# Shaping a minibinder against RNA polymerase sigma-24

The target is the RNA polymerase subunit sigma-24 from a Planctomycetota bacterium, possibly just one domain of it. The binding site is mostly helical and mixes arginine-rich stretches with aromatic and aliphatic patches.

Target sequence: MTNLAAGLTLSASTSDDELMLALGEGNHEGLTELIRRHQSPLVGYLTGIVNDGERARDLAQETFLRVFRHAAGYRTHSRFTTWLYHIARNVARDELRTRKRRPQLCTGSEQGLADAPARPRKVEEQLARREAVLAALQQLNERDRRLIVLRDLESRSYDEIAEITGMRLGTVKSGLSRARARFAKHFAALG

The starting design is a three-helix minibinder of 92 residues: MSLKEEVIREIESGLSVLSSMISDIERDLESGDYESERERRMDERLLRYFRRLYNFAERQLRRVRRASEDDIEPIAYLQDIALALYLLNPFD

Here is the predicted structure of the unmutated complex.
Amino acid sequence: MTNLAAGLTLSASTSDDELMLALGEGNHEGLTELIRRHQSPLVGYLTGIVNDGERARDLAQETFLRVFRHAAGYRTHSRFTTWLYHIARNVARDELRTRKRRPQLCTGSEQGLADAPARPRKVEEQLARREAVLAALQQLNERDRRLIVLRDLESRSYDEIAEITGMRLGTVKSGLSRARARFAKHFAALG
Amino acid sequence: MSLKEEVIREIESGLSVLSSMISDIERDLESGDYESERERRMDERLLRYFRRLYNFAERQLRRVRRASEDDIEPIAYLQDIALALYLLNPFD
Repeated sequence: MTNLAAGLTLSASTSDDELMLALGEGNHEGLTELIRRHQSPLVGYLTGIVNDGERARDLAQETFLRVFRHAAGYRTHSRFTTWLYHIARNVARDELRTRKRRPQLCTGSEQGLADAPARPRKVEEQLARREAVLAALQQLNERDRRLIVLRDLESRSYDEIAEITGMRLGTVKSGLSRARARFAKHFAALG
Repeated sequence: MSLKEEVIREIESGLSVLSSMISDIERDLESGDYESERERRMDERLLRYFRRLYNFAERQLRRVRRASEDDIEPIAYLQDIALALYLLNPFD
């Protein structure tokens, strides 16, 4: 993770921010992977606004086109999804206000970078990733699993965890360190 | 600069951007500048999503500030996984 400057090789483990930096440097494989990761939930969001799945896919394509056009100016100030959904919100607002002024002009038939059949495959990949995380958690004993859930998923403080579990604070800290190492080992083995 | 200092600066920058976007949505919700009830409801969902991100990032900033330098790399790895789990299906 600390070797971000050497991100010439892109993989499923490459962070969204690393993919964006690579895209801003001209590596278009970064955009392809970002679309694979984010298109399905993005289309879901846009469908909620416009209530039209075909139109939502067109707006998602427009959103990723804006991502592409602005990639060189992307800064790692926030999570990519924060920026992505801000763009998508603006794209949807523009669409709604344009339709109000010019009803019935939308004929979205353009093919974007997104793969049309990838939607069912994208959902399967998201489910597989979720299942891999859950499987890695199941490989831990109950104490380790509970520590990770309380700390890393529920964001409890060490003091709260000690109170909930009845463990001493020092034992919580050292136990969590070992639990995280075991989780990471199991997760890597499943990927 | 150290890895700890870099992580702190990245989280602080992200909180600043999230705060600005949250404020934009809050302003629109207060003013009612929407073309439809659907648009307004999706802003309410997006606001809840950004607030969850903000609260998560703020808690992680406090963890990183308290951590020794030796703890930073494992914490950052698990933060990415926990964030993905927490946010996996915000709009499915």

Every structure and outcome here is computed, and none comes from a binding measurement. Each round alters the incumbent, the best design so far, and is judged against it.

## Round 1: Positions 14 and 81

Problem: Binder Gly14 forms a backbone hydrogen bond with target His77, and binder Ile81 lies against target Val133 and Phe183. What happens with Gly14 to Thr and Ile81 to Arg together?

Solution: The variant ranks far lower, with no reliable placement on the target. Arginine may bring charge into a hydrophobic patch, or threonine may crowd a close backbone approach; the pair cannot be separated.

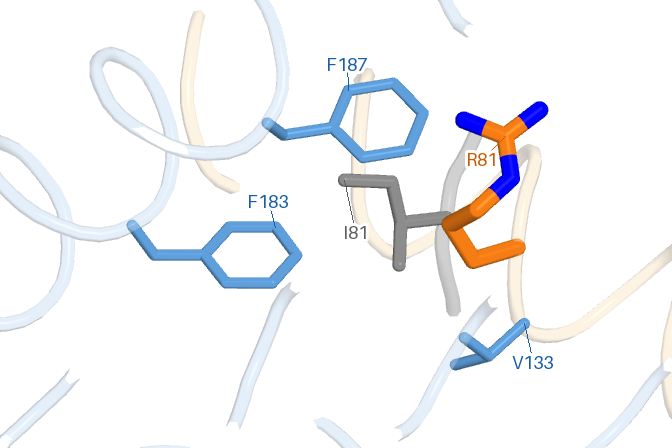
Ile81 to Arg near target Val133, Phe183 and Phe187, with the old side chain gray, the new one orange and target residues blue. These views use one predicted model apiece and draw its polar contacts as dashes; the text counts only contacts that most of the models share.

## Round 2: Position 77

Problem: In the binder's third helix, Tyr77 only grazes target Ala184. How does Tyr77 to Leu fare?

Solution: It is predicted to bind more tightly and becomes the incumbent. Leucine meets target Phe187, and binder Glu10 gains contact with target His77. A compact, nonpolar side chain probably suits this greasy surface better than a bulky ring with a polar tip.

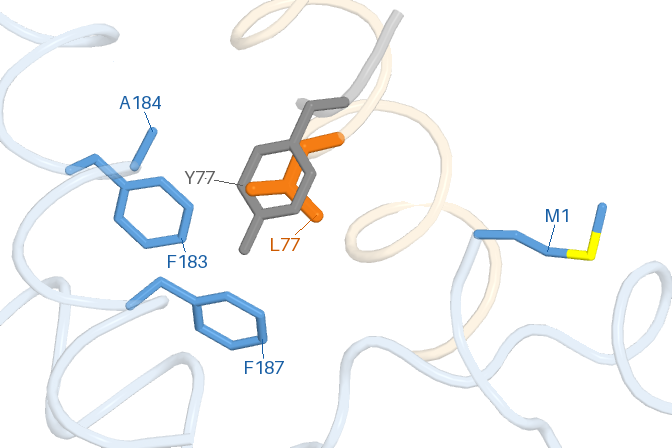
Tyr77 to Leu beside target Phe183, Ala184 and Phe187.

## Round 3: Position 77

Problem: Binder Leu77 now rests on target Phe187. What does Leu77 to Glu do?

Solution: The substitution is predicted to impair binding, so leucine stays. The binder shifts, glutamate touches target Leu10 instead, and binder Asp33 loses its salt bridge to target Arg93. A carboxylate is probably a poor match for the nonpolar surroundings.

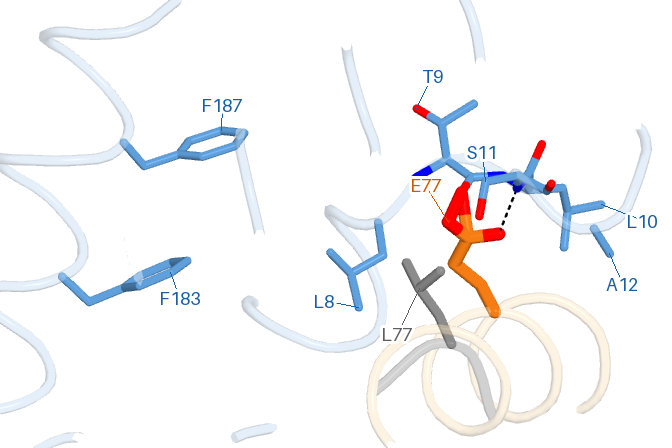
Leu77 to Glu with target Leu10, Phe183 and Phe187.

## Round 4: Position 39

Problem: Glu39, in the binder's second helix, forms salt bridges with target Arg93 and Arg97 and touches Leu96. What follows from Glu39 to Arg?

Solution: The variant ranks far lower and has no dependable pose. Reversing the charge likely turns attraction to both arginines into repulsion.

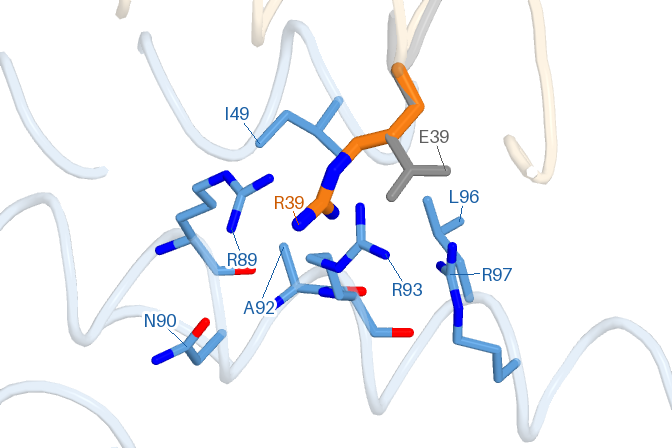
Glu39 to Arg, overlaid on the earlier pose, near target Arg93, Leu96 and Arg97.

## Round 5: Positions 21 and 81

Problem: Met21, in the binder's first helix, contacts target Thr82, Trp83 and His86, while binder Ile81 contacts target Val133 and Phe183. How do Met21 to Phe and Ile81 to Leu perform together?

Solution: The pair is predicted to improve binding, and both are carried forward. Phenylalanine keeps Thr82 and His86, while leucine turns to target Leu134. Both remain hydrophobic and may fit better in shape, though neither can be credited alone.

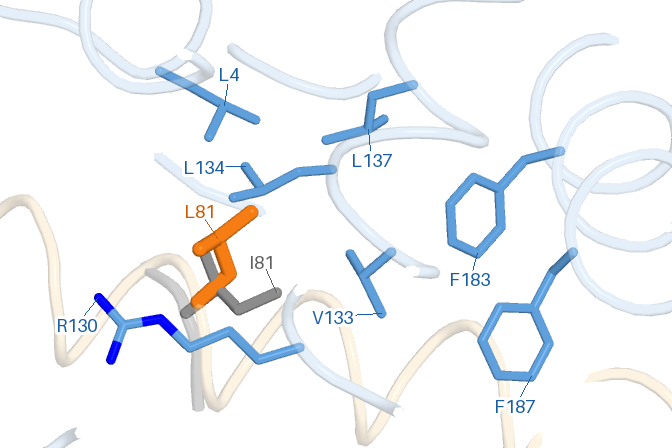
Ile81 to Leu among target Val133, Leu134, Leu137 and Phe183.

## Round 6: Position 10

Problem: Binder Glu10 brushes target His77 in the incumbent. Does Glu10 to Asp matter?

Solution: The rank is about the same, and glutamate stays. Aspartate lightly touches target Thr76 and His77, and binder Gly14 regains its backbone hydrogen bond to His77. With the charge preserved, length seems unimportant at so light a contact.

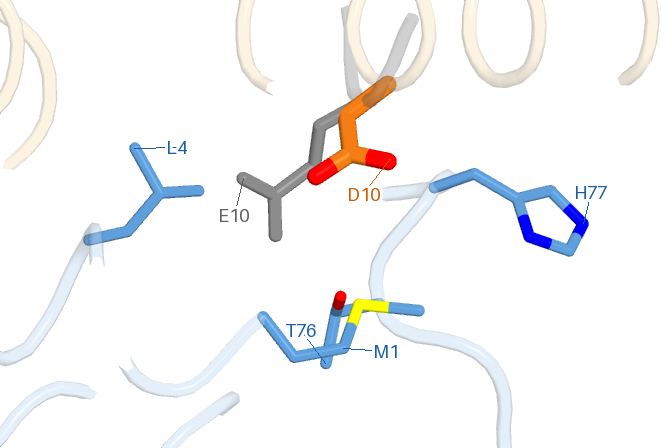
Glu10 to Asp near target Thr76 and His77, with the old binder overlaid on the new pose.

## Round 7: Position 74

Problem: Pro74, early in the binder's third helix, sits against target Phe183. What is the effect of Pro74 to Tyr?

Solution: Predicted binding is essentially unchanged, and proline remains. Tyrosine also contacts Phe183, but binder Leu78 loses touch with that residue. The larger ring may simply trade one contact for another.

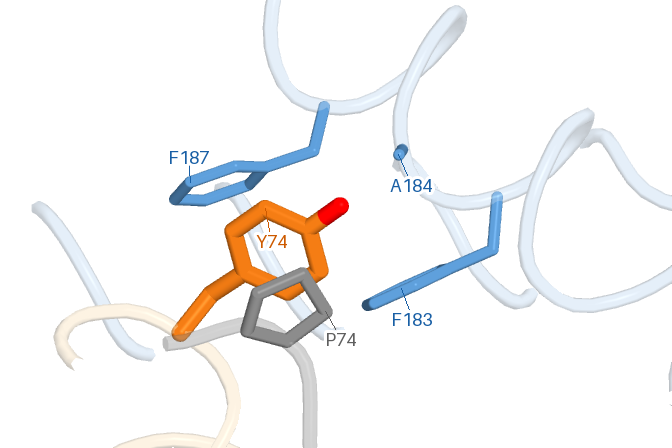
Pro74 to Tyr beside target Phe183, Ala184 and Phe187.

## Round 8: Positions 74 and 85

Problem: Binder Pro74 touches target Phe183, whereas binder Leu85 has no consistent target partner. What comes of Pro74 to Ala with Leu85 to Tyr?

Solution: The variant ranks about level with the incumbent and is not adopted. Alanine still reaches Phe183, and tyrosine finds target Gly7 and Leu8. Position 74 seems indifferent to size, and the added contacts bring no evident net gain.

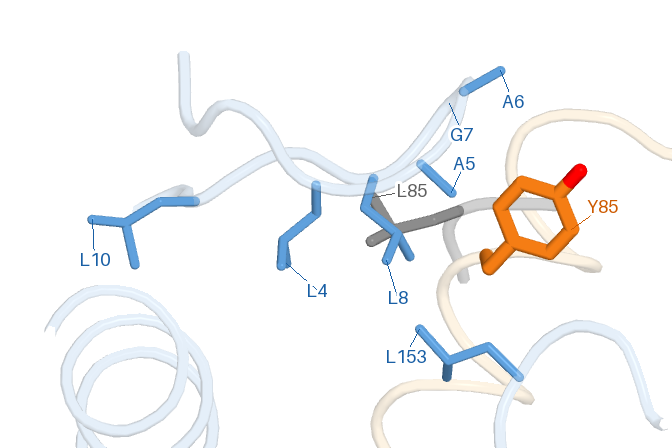
Leu85 to Tyr near target Gly7, Leu8 and Leu153.

## Round 9: Positions 85 and 90

Problem: Binder Leu85 lacks a steady contact, and Pro90, in the binder's tail, lies against target Tyr85. How do Leu85 to Val and Pro90 to Leu fare?

Solution: This design is predicted to bind more weakly and is set aside. Neither new residue holds a target contact, and binder Phe91 loses target Tyr45. Removing proline may loosen the tail, though valine, which favors helices less than leucine, could also contribute.

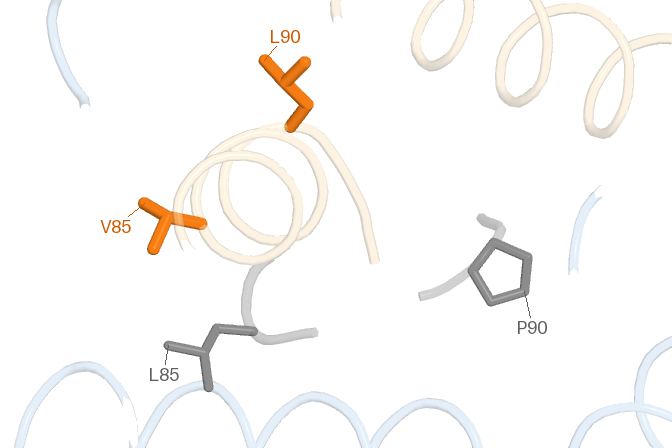
Leu85 to Val and Pro90 to Leu, with the old binder overlaid on the new pose and no target residue close enough to draw.

## Round 10: Positions 25 and 86

Problem: Binder Ile25 leans on target Arg89, and binder Tyr86 on target Leu153. What happens with Ile25 to Glu and Tyr86 to Lys?

Solution: The rank falls steeply, and no credible complex emerges. Glutamate might be expected to suit an arginine, but both substitutions replace largely nonpolar packing with charge. Either could disturb the interface or the binder's own fold.

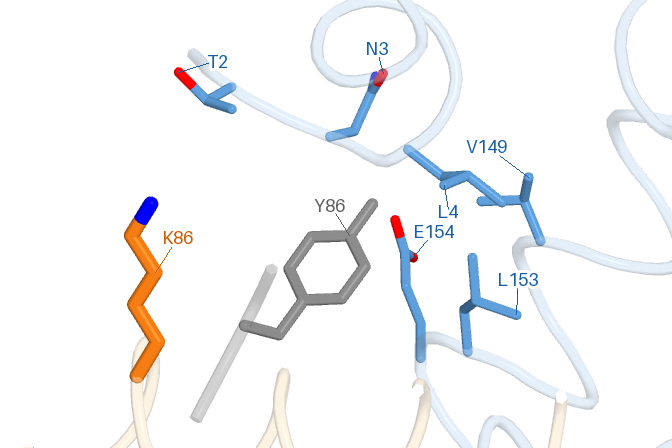
Tyr86 to Lys, overlaid on the earlier pose, near target Val149, Leu153 and Glu154.

## Round 11: Position 49

Problem: Tyr49, in the binder's second helix, touches target Thr81 and hydrogen-bonds to it. What does Tyr49 to Trp do?

Solution: It ranks higher and becomes the incumbent. Tryptophan settles against target Tyr85, and its broader ring plausibly repays the lost hydrogen bond. The tail also adjusts: binder Pro90 leaves Tyr85, binder Asn89 hydrogen-bonds to that tyrosine, and binder Asp92 meets target Pro41. Binder Asp80 gains a salt bridge to target Arg79.

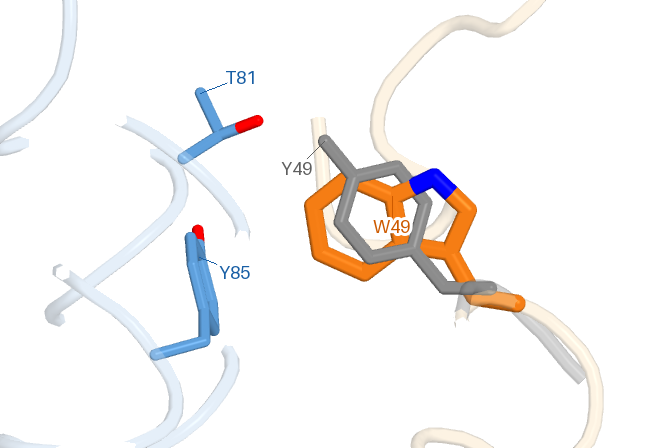
Tyr49 to Trp beside target Thr81 and Tyr85.

## Round 12: Position 73

Problem: Glu73, in the binder's third helix, makes no lasting contact with the target. What follows from Glu73 to Pro?

Solution: The variant ranks far lower, without a trustworthy pose. Lost contacts cannot explain this. Proline restricts the backbone and lacks an amide hydrogen, so it may distort the helix that presents binder Leu77 and Leu81.

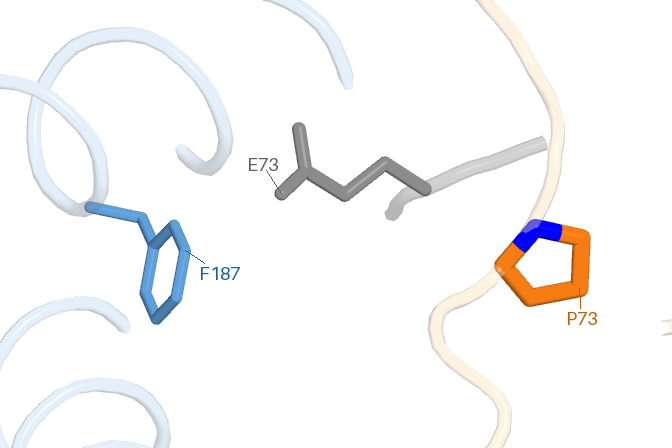
Glu73 to Pro, overlaid on the earlier pose, near target Phe187.

## Round 13: Position 17

Problem: Val17, in the binder's first helix, touches target Ser78. How does Val17 to Asp compare?

Solution: There is little change in rank, and valine stays. Aspartate has no regular target partner; binder Phe21 loses target Trp83 and binder Asp43 packs less against target Arg89, while binder Leu46 gains target Tyr45. The Ser78 contact appears dispensable.

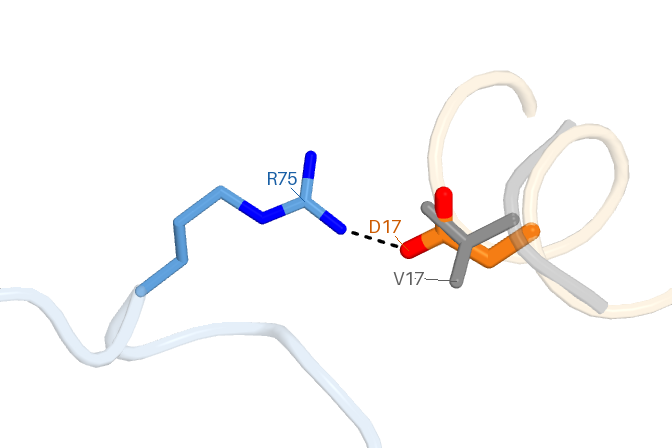
Val17 to Asp near target Arg75, with the old binder overlaid on the new pose.

## Round 14: Positions 71 and 74

Problem: Binder Asp71 has no steady target contact, and binder Pro74 rests on target Phe183. What do Asp71 to Gln and Pro74 to Tyr do together?

Solution: Predicted binding stays about the same, so neither is kept. Glutamine finds no partner, while tyrosine retains Phe183 and hydrogen-bonds to target Asp152. That bond may do little more than replace bonds to water.

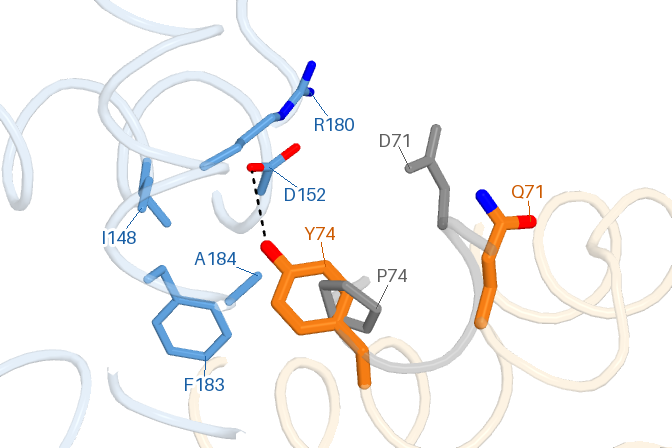
Pro74 to Tyr and Asp71 to Gln, with target Asp152, Arg180 and Phe183.

## Round 15: Position 77

Problem: Binder Leu77 now contacts target Arg129, Phe183 and Phe187. What is the effect of Leu77 to Ile?

Solution: The two rank about equally, and leucine is retained. The pose shifts, isoleucine keeps no consistent target contact, and binder Asp80 loses its salt bridge to target Arg79. The contacts do not explain the tie, which suggests that aliphatic character matters more here than a particular contact with Phe187.

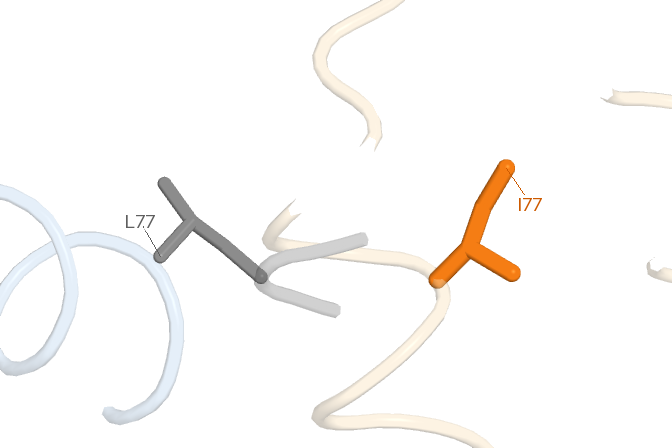
Leu77 to Ile, with the old binder overlaid on the new pose and no target residue within drawing range.

## Round 16: Positions 10 and 43

Problem: Binder Glu10 touches target His77, and Asp43, in the binder's second helix, lies against target Arg89 and forms a salt bridge with it. What comes of Glu10 to Leu with Asp43 to Pro?

Solution: The pair ranks far lower and yields no convincing pose. Proline is the likelier cause, since it removes the salt bridge and may kink the helix, but leucine's share is unknown.

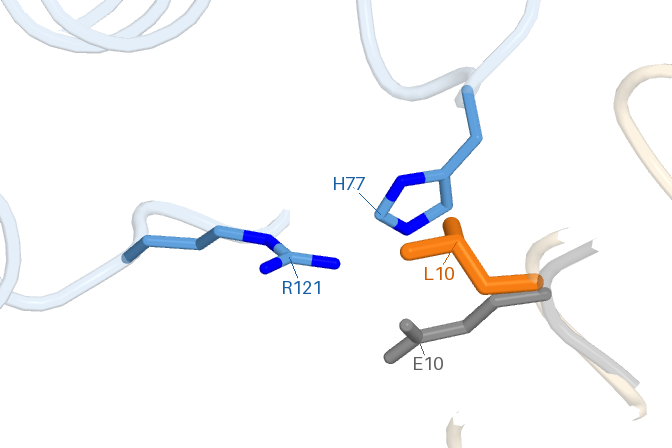
Glu10 to Leu, overlaid on the earlier pose, near target His77 and Arg121.

## Round 17: Positions 28 and 85

Problem: Binder Asp28 forms salt bridges with target Arg89 and Arg93, while binder Leu85 skims target Leu153. How do Asp28 to Glu and Leu85 to Ile perform?

Solution: They are predicted to impair binding and are dropped. Glutamate pairs only with Arg93, binder Asp33 loses its salt bridge to target Arg97, and isoleucine grazes target Arg130. The longer acid may upset the charge network. However, both variants with a beta-branched residue at position 85 rank lower, so isoleucine may share the blame.

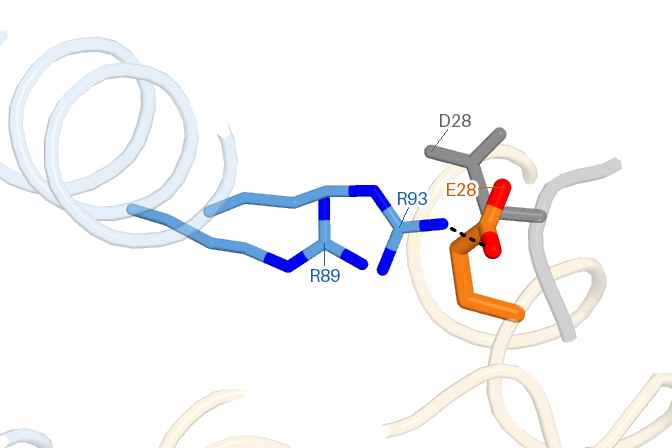
Asp28 to Glu beside target Arg89 and Arg93.

## The final design

The best design overall is the incumbent from round 11, which ranks far higher than the start. It carries Met21 to Phe, Tyr49 to Trp, Tyr77 to Leu and Ile81 to Leu, and its interface is predicted with confidence.

Final sequence: MSLKEEVIREIESGLSVLSSFISDIERDLESGDYESERERRMDERLLRWFRRLYNFAERQLRRVRRASEDDIEPIALLQDLALALYLLNPFD

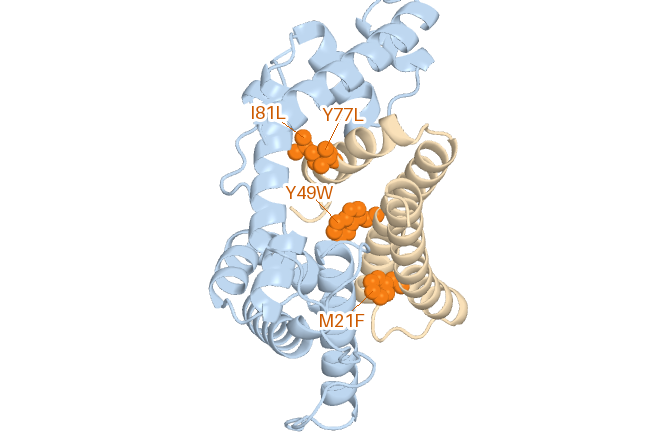
The whole final complex, with the target pale blue, the binder pale orange and side chains that differ from the start as orange spheres.

## What this target wants

The predictions favor acidic side chains facing target Arg89, Arg93, Arg97 and Lys100, supplied by binder Asp28, Asp33, Glu35, Glu39 and Asp43. Only Glu39 is tested alone, and reversing its charge is strongly disfavored.

They also favor aromatic and aliphatic packing. Binder Trp49 covers target Tyr85, and binder Phe21 lies against target Thr82, Trp83 and His86. Binder Leu77 faces target Phe183 and Phe187, with isoleucine ranking about as well, and binder Leu81 ends up against target Val133 and Leu153. The support for Phe21 and Leu81 is joint.

Binder positions 10, 17 and 74 tolerate some variation without predicted gain. The predictions argue against glutamate at 77 and proline at 73. Less certainly, because the evidence comes from paired substitutions, they warn against charge at 25, 81 or 86, proline at 43, a longer acid at 28, beta-branching at 85 and replacing Pro90.